The target is NADH dehydrogenase from Dictyostelia, possibly a single domain of it: MEPYSRAELIVSVDSIWSVCERTMYAFEKCKIDNGNDPQACLKYSVSVAGCTQKIMREITKTCKPELDKAVHCVEENNMRTLKCTKETEELFKCFKTNSFEKLVLLIIDLYKN

The starting binder is an antibody Fv: VH: QVQLVQSGAEVKKPGSSVKVSCKASGGSIIYMFISWVRQAPGQGLEWMGWITLLKDTANYAQKFQGRVIITADESSNTAYMELNSLKSEDTAVYYCAKLAILLDYGEGDEVTLAFDIWGQGTMVTVSS VL: DIVLTQTPLSLPVSLGDQASISCRSSQSLVNKNGNNQLHWYLQKPGQSPKLLIYKASDRDSGVPDRFSGSGSGTDFTLKISRVEAEDLGVYFCSQTTPQLPITFGAGTKLELK

Backbone model:
Amino acid sequence: MEPYSRAELIVSVDSIWSVCERTMYAFEKCKIDNGNDPQACLKYSVSVAGCTQKIMREITKTCKPELDKAVHCVEENNMRTLKCTKETEELFKCFKTNSFEKLVLLIIDLYKN
Amino acid sequence: QVQLVQSGAEVKKPGSSVKVSCKASGGSIIYMFISWVRQAPGQGLEWMGWITLLKDTANYAQKFQGRVIITADESSNTAYMELNSLKSEDTAVYYCAKLAILLDYGEGDEVTLAFDIWGQGTMVTVSS
Amino acid sequence: DIVLTQTPLSLPVSLGDQASISCRSSQSLVNKNGNNQLHWYLQKPGQSPKLLIYKASDRDSGVPDRFSGSGSGTDFTLKISRVEAEDLGVYFCSQTTPQLPITFGAGTKLELK
């Protein structure tokens, strides 16, 4: 079950790709190799969903105002992100600054010996 | 798109120090984990440590603790590794390498790290 | 430190052969999410290492389908279905669990007979 609206996902694509690119690439390659059989690539689709959920959780925690502005803009413009470039760029900048720092802190904490 | 370009070969005497640079392009070093890994001639790979500039945090393998200093400079987009009190055993090719951060699916806060981009290597020769 | 033992250390082949390389870990490399923290690199003569396989079985971007990784926990295998000249070099496994330092296998040299 996906807790995020289509508007929330569409405006966050750059943030999701910035972290989940390798996972998404593995899924696309699997689909190409297996004729788009969803059963054949289930491992990779689960990985994409999980990575996406983690990124959306971080955006919601640390960039909620920017997310809401971008969502509002695309909902007013029939889901056309090209009409909302300023808002989506501000969201991505917020994500890079705030959410990447949390990942670095997570890694530092996990690798503390 | 990201590339790491290292400084040139060095010949050093025992007891001296070497400082190798690693200039990043195609991305800002502040958003990278940069490791240093060495390879003695005909030998395997040995991790020396890493740095993340965002938190100005470096971790070193215990073998090198006290002899290695890993730093980075955002304005020049360059990481550095300094190895002190050189011995003949330190003769090796020294690589900088960027760690990719791969988020795992599932419960808990888990990440996977893997080296996705490597510099071309810097030969450091220590001869007595 | 986690010890990675590769076998064989030298693997002479003819072009078109199947090749199989083993990496055995002194400790389990699986994380809490079931992902193995084991990766494969190829170092061609005179070059730096390049990522081939991450998380035991996922091919990096641009890596041909003839490369496959398998295994879990402590025992891992890299297979090349049909060796080509560009595949010659030294193969390393590496682990990136939170137990620092990051460690590597001693390498397997894939070379022509």

The site is mostly helical. The heavy chain covers a hydrophobic stretch of the target, including Phe100, Val104, Ile107 and Tyr111, while light CDR-L2 faces a more polar surface around the target's Arg22, Tyr25 and Lys43. All structures and binding effects here are computed, not measured.

Numbering is sequential along each chain. Binder residues are marked heavy or light, and unmarked residues belong to the target. Each design is made from the best so far, the incumbent, and compared with it.

## Design 1: light P98M

Q: Light Pro98, in CDR-L3, rests against Tyr111 and makes a backbone hydrogen bond to Asn113. How is predicted binding affected by P98M?

A: Negatively, so the incumbent stays. The complex cannot be modelled with confidence, which leaves no contacts to explain the loss.

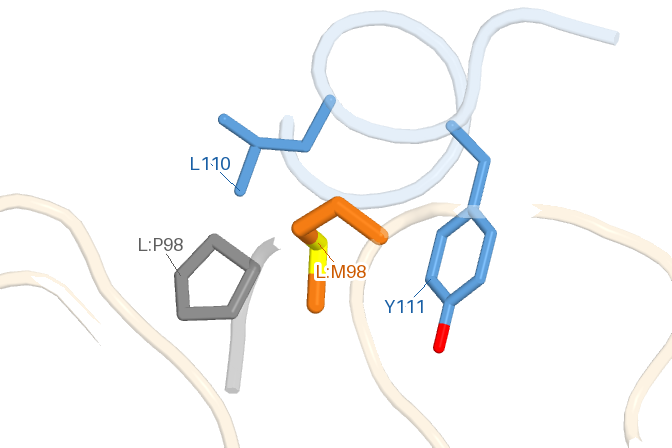
Light P98M near Leu110 and Tyr111, with the old side chain gray, the new one orange and target residues blue. Throughout, dashed lines are the polar contacts of just the one model drawn; the description keeps to bonds found in a majority of the models.

## Design 2: heavy Y31M and T52V

Q: Heavy Tyr31 in CDR-H1 touches Phe100, and heavy Thr52 in CDR-H2 touches Val104. Do Y31M and T52V compromise predicted binding?

A: No, it stays about level, and neither is kept. Heavy Met31 still meets Phe100, while heavy Val52 meets Ile108. One set of nonpolar contacts probably substitutes for another.

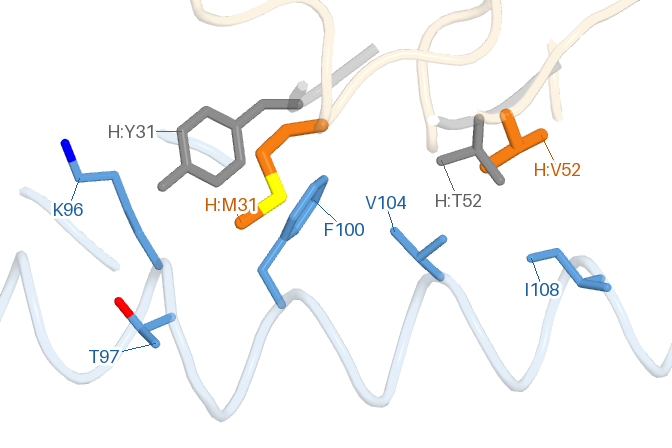
Heavy Y31M and T52V with Phe100, Val104 and Ile108.

## Design 3: light D58G

Q: Light Asp58, in CDR-L2, forms a salt bridge with Lys43. Does D58G bring stronger predicted binding than the incumbent's?

A: No, it roughly matches the incumbent, which stays. Glycine makes no lasting target contact, so the bridge seems to contribute little, as is common for charge pairs exposed to water.

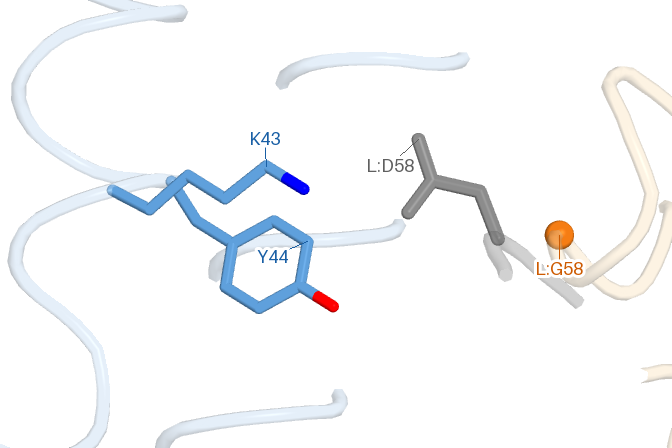
Light D58G with Lys43 and Tyr44.

## Design 4: heavy L54V and K55M

Q: In CDR-H2, heavy Leu54 contacts Phe100, Glu101 and Val104. Heavy Lys55 lies along Val104, Leu105 and Ile108 and pairs with Glu101. How would L54V and K55M change the modelled interaction?

A: They likely wouldn't change its strength, and neither is kept. Heavy Val54 retains the same partners, and heavy Met55 loses only Glu101. The lysine's hydrocarbon stem may matter more than its charge.

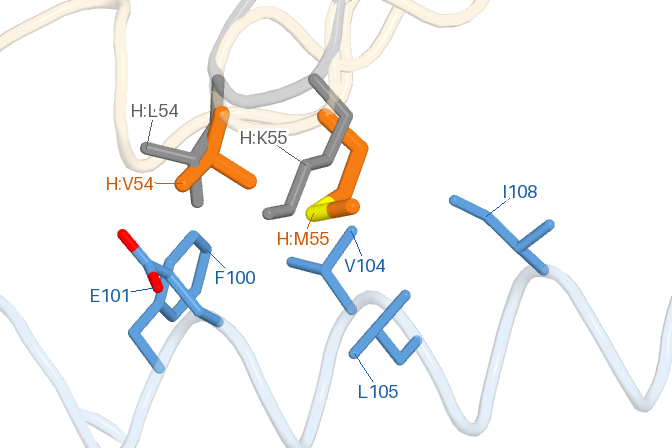
Heavy L54V and K55M with Phe100, Glu101, Val104, Leu105 and Ile108.

## Design 5: heavy M32L, N59W and G108D

Q: Heavy Met32 (CDR-H1), heavy Asn59 (CDR-H2) and heavy Gly108 (CDR-H3) only graze Phe100, Tyr111 and Lys54, respectively. True or false: with M32L, N59W and G108D, predicted binding falls below the incumbent's?

A: False; it is about equal, and the incumbent stays. Heavy Leu32 has no steady partner, heavy Trp59 meets Asn113, and heavy Asp108 makes a backbone hydrogen bond to Lys54. Heavy Lys55 loses its bridge to Glu101. These effects may be small or may cancel.

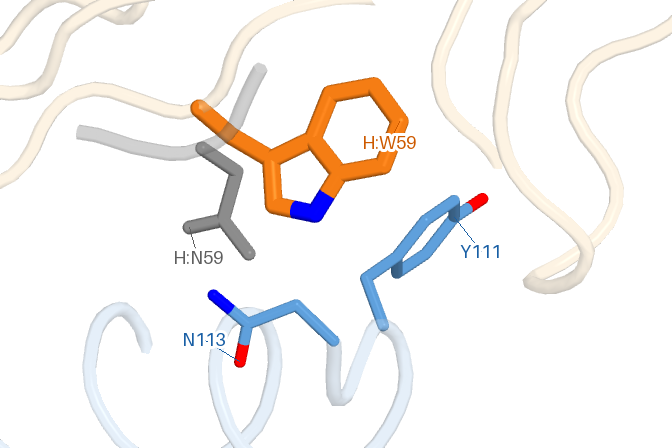
Heavy N59W with Tyr111 and Asn113.

## Design 6: heavy F33L, W50Y and D104S

Q: Heavy Phe33 (CDR-H1) presses on Val104 and Ile107, heavy Trp50 (CDR-H2) covers Ile107 and Tyr111, and heavy Asp104 (CDR-H3) brushes Lys54. How is predicted binding affected by F33L, W50Y and D104S?

A: It isn't, really, and none is kept. The smaller heavy Leu33 and heavy Tyr50 only skim the hydrophobic stretch, and heavy Ser104 has no stable contact. Heavy Tyr31 gains a hydrogen bond to Thr97, but the contacts do not clearly explain why looser packing is tolerated.

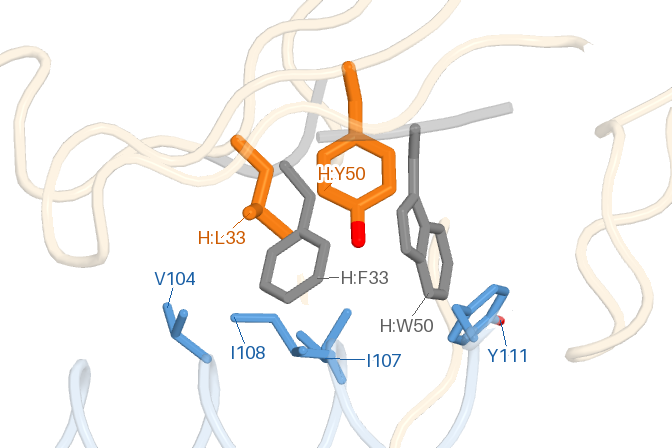
Heavy F33L and W50Y with Val104, Ile107, Ile108 and Tyr111.

## Design 7: heavy G108D and light D58W

Q: Heavy Gly108 grazes Lys54, and light Asp58 pairs with Lys43. Do heavy G108D and light D58W bring stronger predicted binding?

A: Yes, far stronger, and this becomes the incumbent. Light Trp58 lies against Lys43, Tyr44 and Ser47. Heavy Asp108 forms salt bridges with Arg57 and Lys61, despite nearby Glu58. Since G108D brings no net gain in design 5, the broad tryptophan ring is a plausible cause. However, the aspartate has different partners here, and neither change is tested alone.

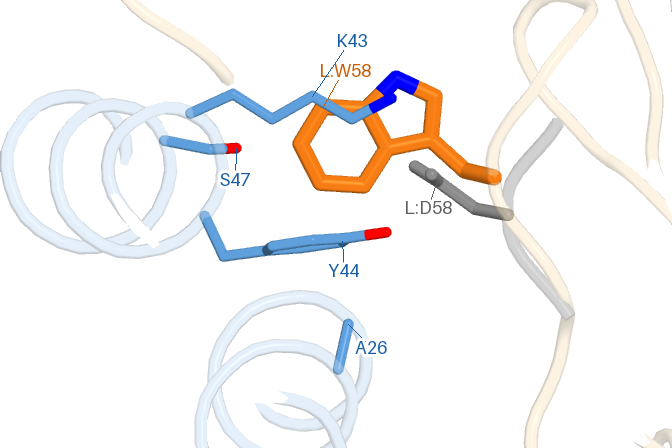
Light D58W with Ala26, Lys43, Tyr44 and Ser47.

## Design 8: heavy Y31N and Y105H

Q: Heavy Tyr31 now touches Phe100 and Glu101, while heavy Tyr105 in CDR-H3 covers Met1, Val46, Ala49 and Gly50. How would Y31N and Y105H change the interaction?

A: They are predicted to weaken it, and both are dropped. Heavy Asn31 keeps only Phe100, heavy His105 keeps only Val46, and heavy Asp108 loses its bridge to Arg57. The smaller, more polar side chains probably bury less surface.

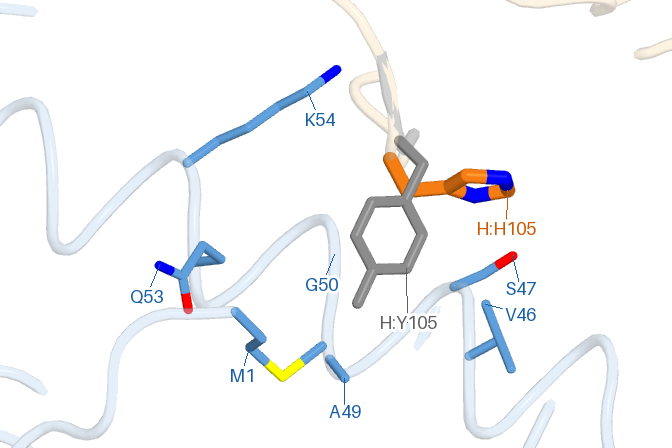
Heavy Y105H with Met1, Val46, Ala49 and Gly50.

## Design 9: light T96V and P98R

Q: In CDR-L3, light Thr96 makes a backbone hydrogen bond to Tyr111, and light Pro98 now sits against Leu110 and Tyr111. True or false: with T96V and P98R, the binder is expected to bind less well?

A: False; predicted binding improves, and both are carried forward. Light Val96 hardly reaches Tyr111, but light Arg98 keeps the proline's partners and adds a hydrogen bond between its backbone and that of Lys112. Unlike proline, arginine has a backbone NH to donate. So does the methionine of design 1, so that alone is unlikely to explain the gain.

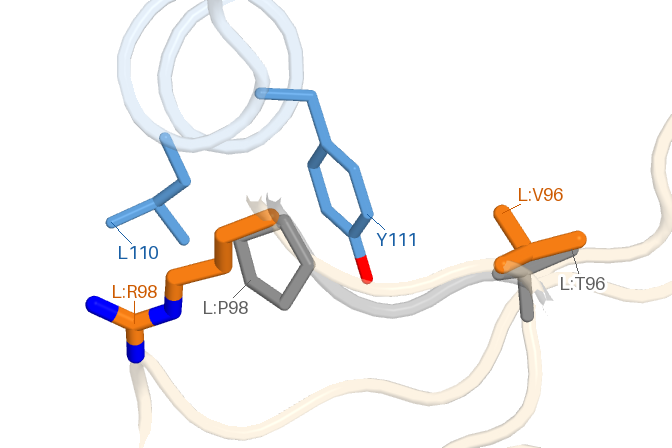
Light T96V and P98R with Leu110 and Tyr111.

## Design 10: light D60A

Q: Light Asp60, in CDR-L2, forms a salt bridge with Arg22. Does D60A compromise predicted binding?

A: Yes, severely, so the aspartate stays. Alanine makes no steady contact, and elsewhere heavy Asp104 lets go of Ser47. Compared with design 3, this suggests that salt bridges differ greatly in value, and that Arg22 needs its acidic partner.

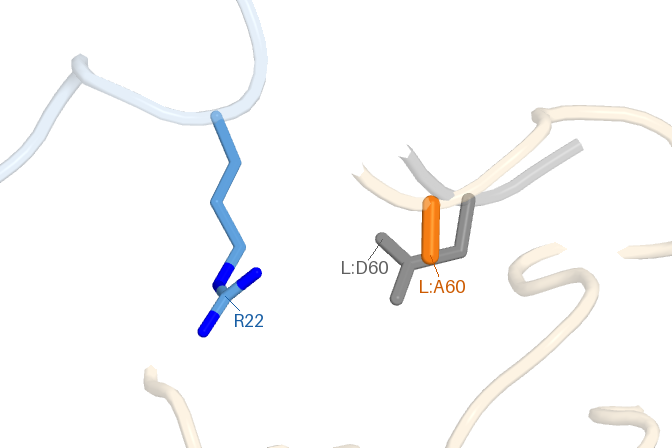
Light D60A with Arg22.

## Design 11: heavy D116F and light L100I

Q: Heavy Asp116 in CDR-H3 also pairs with Arg22. Light Leu100 in CDR-L3 contacts Tyr111, Lys112 and Asn113, with a backbone hydrogen bond to Lys112. How is predicted binding affected by heavy D116F and light L100I?

A: Very negatively, and the incumbent stays. No reliable binding arrangement emerges. Replacing an acid beside Arg22 with a bulky, uncharged ring is a plausible cause, though the light-chain change may contribute.

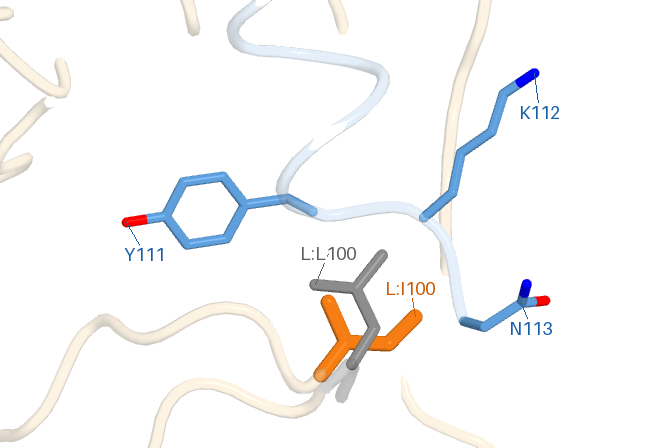
Light L100I with Tyr111, Lys112 and Asn113.

## Design 12: light S61M

Q: Light Ser61, in CDR-L2, touches Tyr25. Does S61M bring stronger predicted binding than the incumbent's?

A: Yes, and it is kept. Light Met61 holds Tyr25 and also reaches Glu21. Its longer, flexible side chain probably covers helix surface that serine cannot reach.

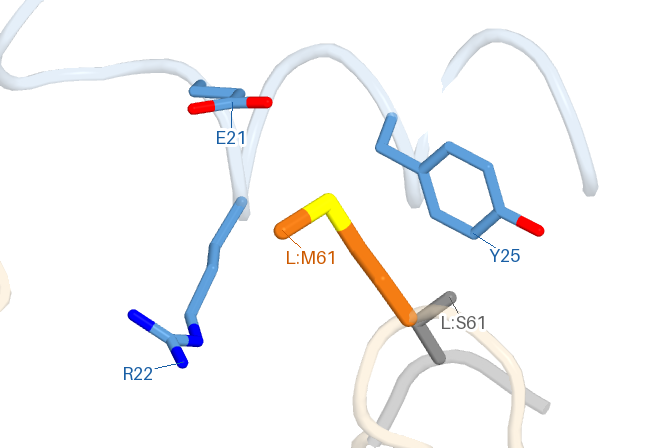
Light S61M with Glu21, Arg22 and Tyr25.

## Design 13: heavy D108N and light Y54R

Q: Heavy Asp108 pairs with Arg57, and light Tyr54, a framework residue, leans on Arg22. How would heavy D108N and light Y54R change the interaction?

A: They are predicted to weaken it greatly, and neither is kept. The modelled pose is too uncertain to read contacts from. Light Arg54 may repel Arg22, and neutral heavy Asn108 cannot form a salt bridge; either could matter.

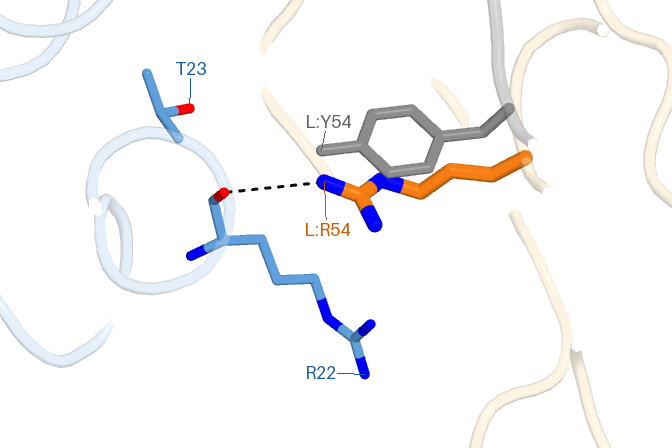
Light Y54R with Arg22 and Thr23.

## Design 14: heavy L113I and light R98K

Q: Heavy Leu113 in CDR-H3 sits against Ile107 and Tyr111, and light Arg98 against Leu110 and Tyr111. True or false: with heavy L113I and light R98K, predicted binding falls below the incumbent's?

A: True, by a wide margin, so both are dropped. Heavy Ile113 keeps the same partners, but light Lys98 only brushes its own, and heavy-chain contacts shift from Ile108 toward Phe100 and Ile107. Even conservative changes may disturb the fit along this helix, although the contacts hardly explain so large a loss.

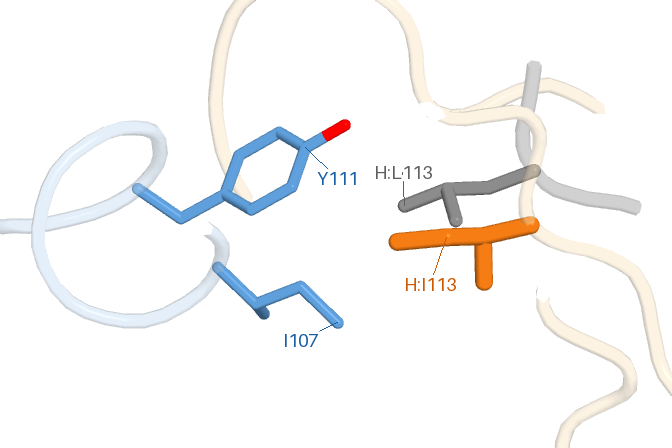
Heavy L113I with Ile107 and Tyr111.

## Design 15: heavy N59Y, L102M and V111I

Q: Heavy Asn59 scarcely reaches Asn113. In CDR-H3, heavy Leu102 grazes Arg22 and heavy Val111 touches Ile107. How is predicted binding affected by N59Y, L102M and V111I?

A: Positively, and all three are kept. Heavy Tyr59 settles against Asn113 and heavy Met102 against Arg22, while heavy Ile111 stays on Ile107. Fuller packing probably helps, though no single change can take the credit.

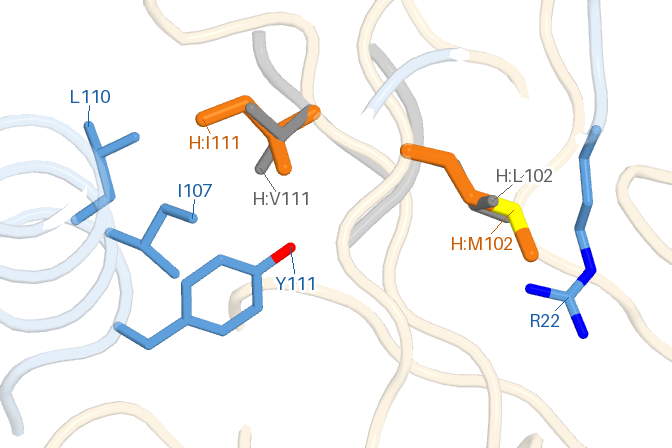
Heavy L102M and V111I with Arg22, Ile107, Leu110 and Tyr111.

## What the target wants

Design 15 is the best overall, with far stronger predicted binding than the start. It carries heavy N59Y, L102M, G108D and V111I, and light D58W, S61M, T96V and P98R.

Its sequence is: VH: QVQLVQSGAEVKKPGSSVKVSCKASGGSIIYMFISWVRQAPGQGLEWMGWITLLKDTAYYAQKFQGRVIITADESSNTAYMELNSLKSEDTAVYYCAKLAIMLDYGEDDEITLAFDIWGQGTMVTVSS VL: DIVLTQTPLSLPVSLGDQASISCRSSQSLVNKNGNNQLHWYLQKPGQSPKLLIYKASWRDMGVPDRFSGSGSGTDFTLKISRVEAEDLGVYFCSQVTRQLPITFGAGTKLELK

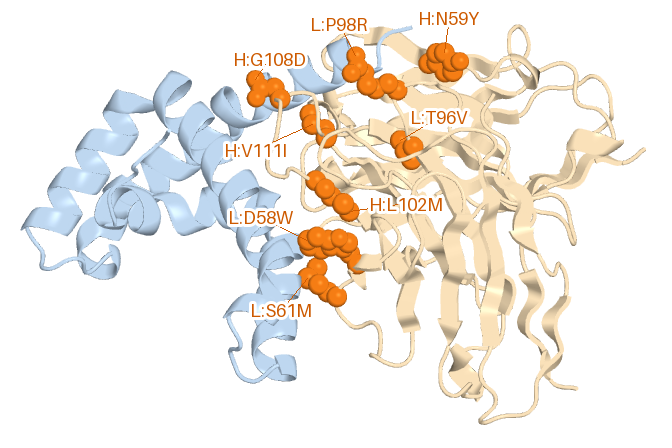
The final complex, with the target pale blue, the binder pale orange and side chains that differ from the start as orange spheres.

Around Arg22, the predictions favor an acid at light 60 and, less certainly, an acid at heavy 116 and tyrosine at light 54. Nearby they favor methionine at light 61 and probably a large aromatic at light 58. An acid at heavy 108 appears to suit Arg57.

Along the helix from Phe100 to Tyr111, they favor nonpolar cover, including leucine at heavy 113, with arginine at light 98 alongside valine at light 96. Heavy 33, 50, 52, 54 and 55 tolerate the substitutes tried. Heavy Tyr59, heavy Met102 and heavy Ile111 are favored as a group.

The predictions argue against removing acids or adding positive charge near Arg22, against exchanging both heavy Tyr31 and heavy Tyr105 for smaller polar residues, and against treating similar side chains as interchangeable beside Tyr111.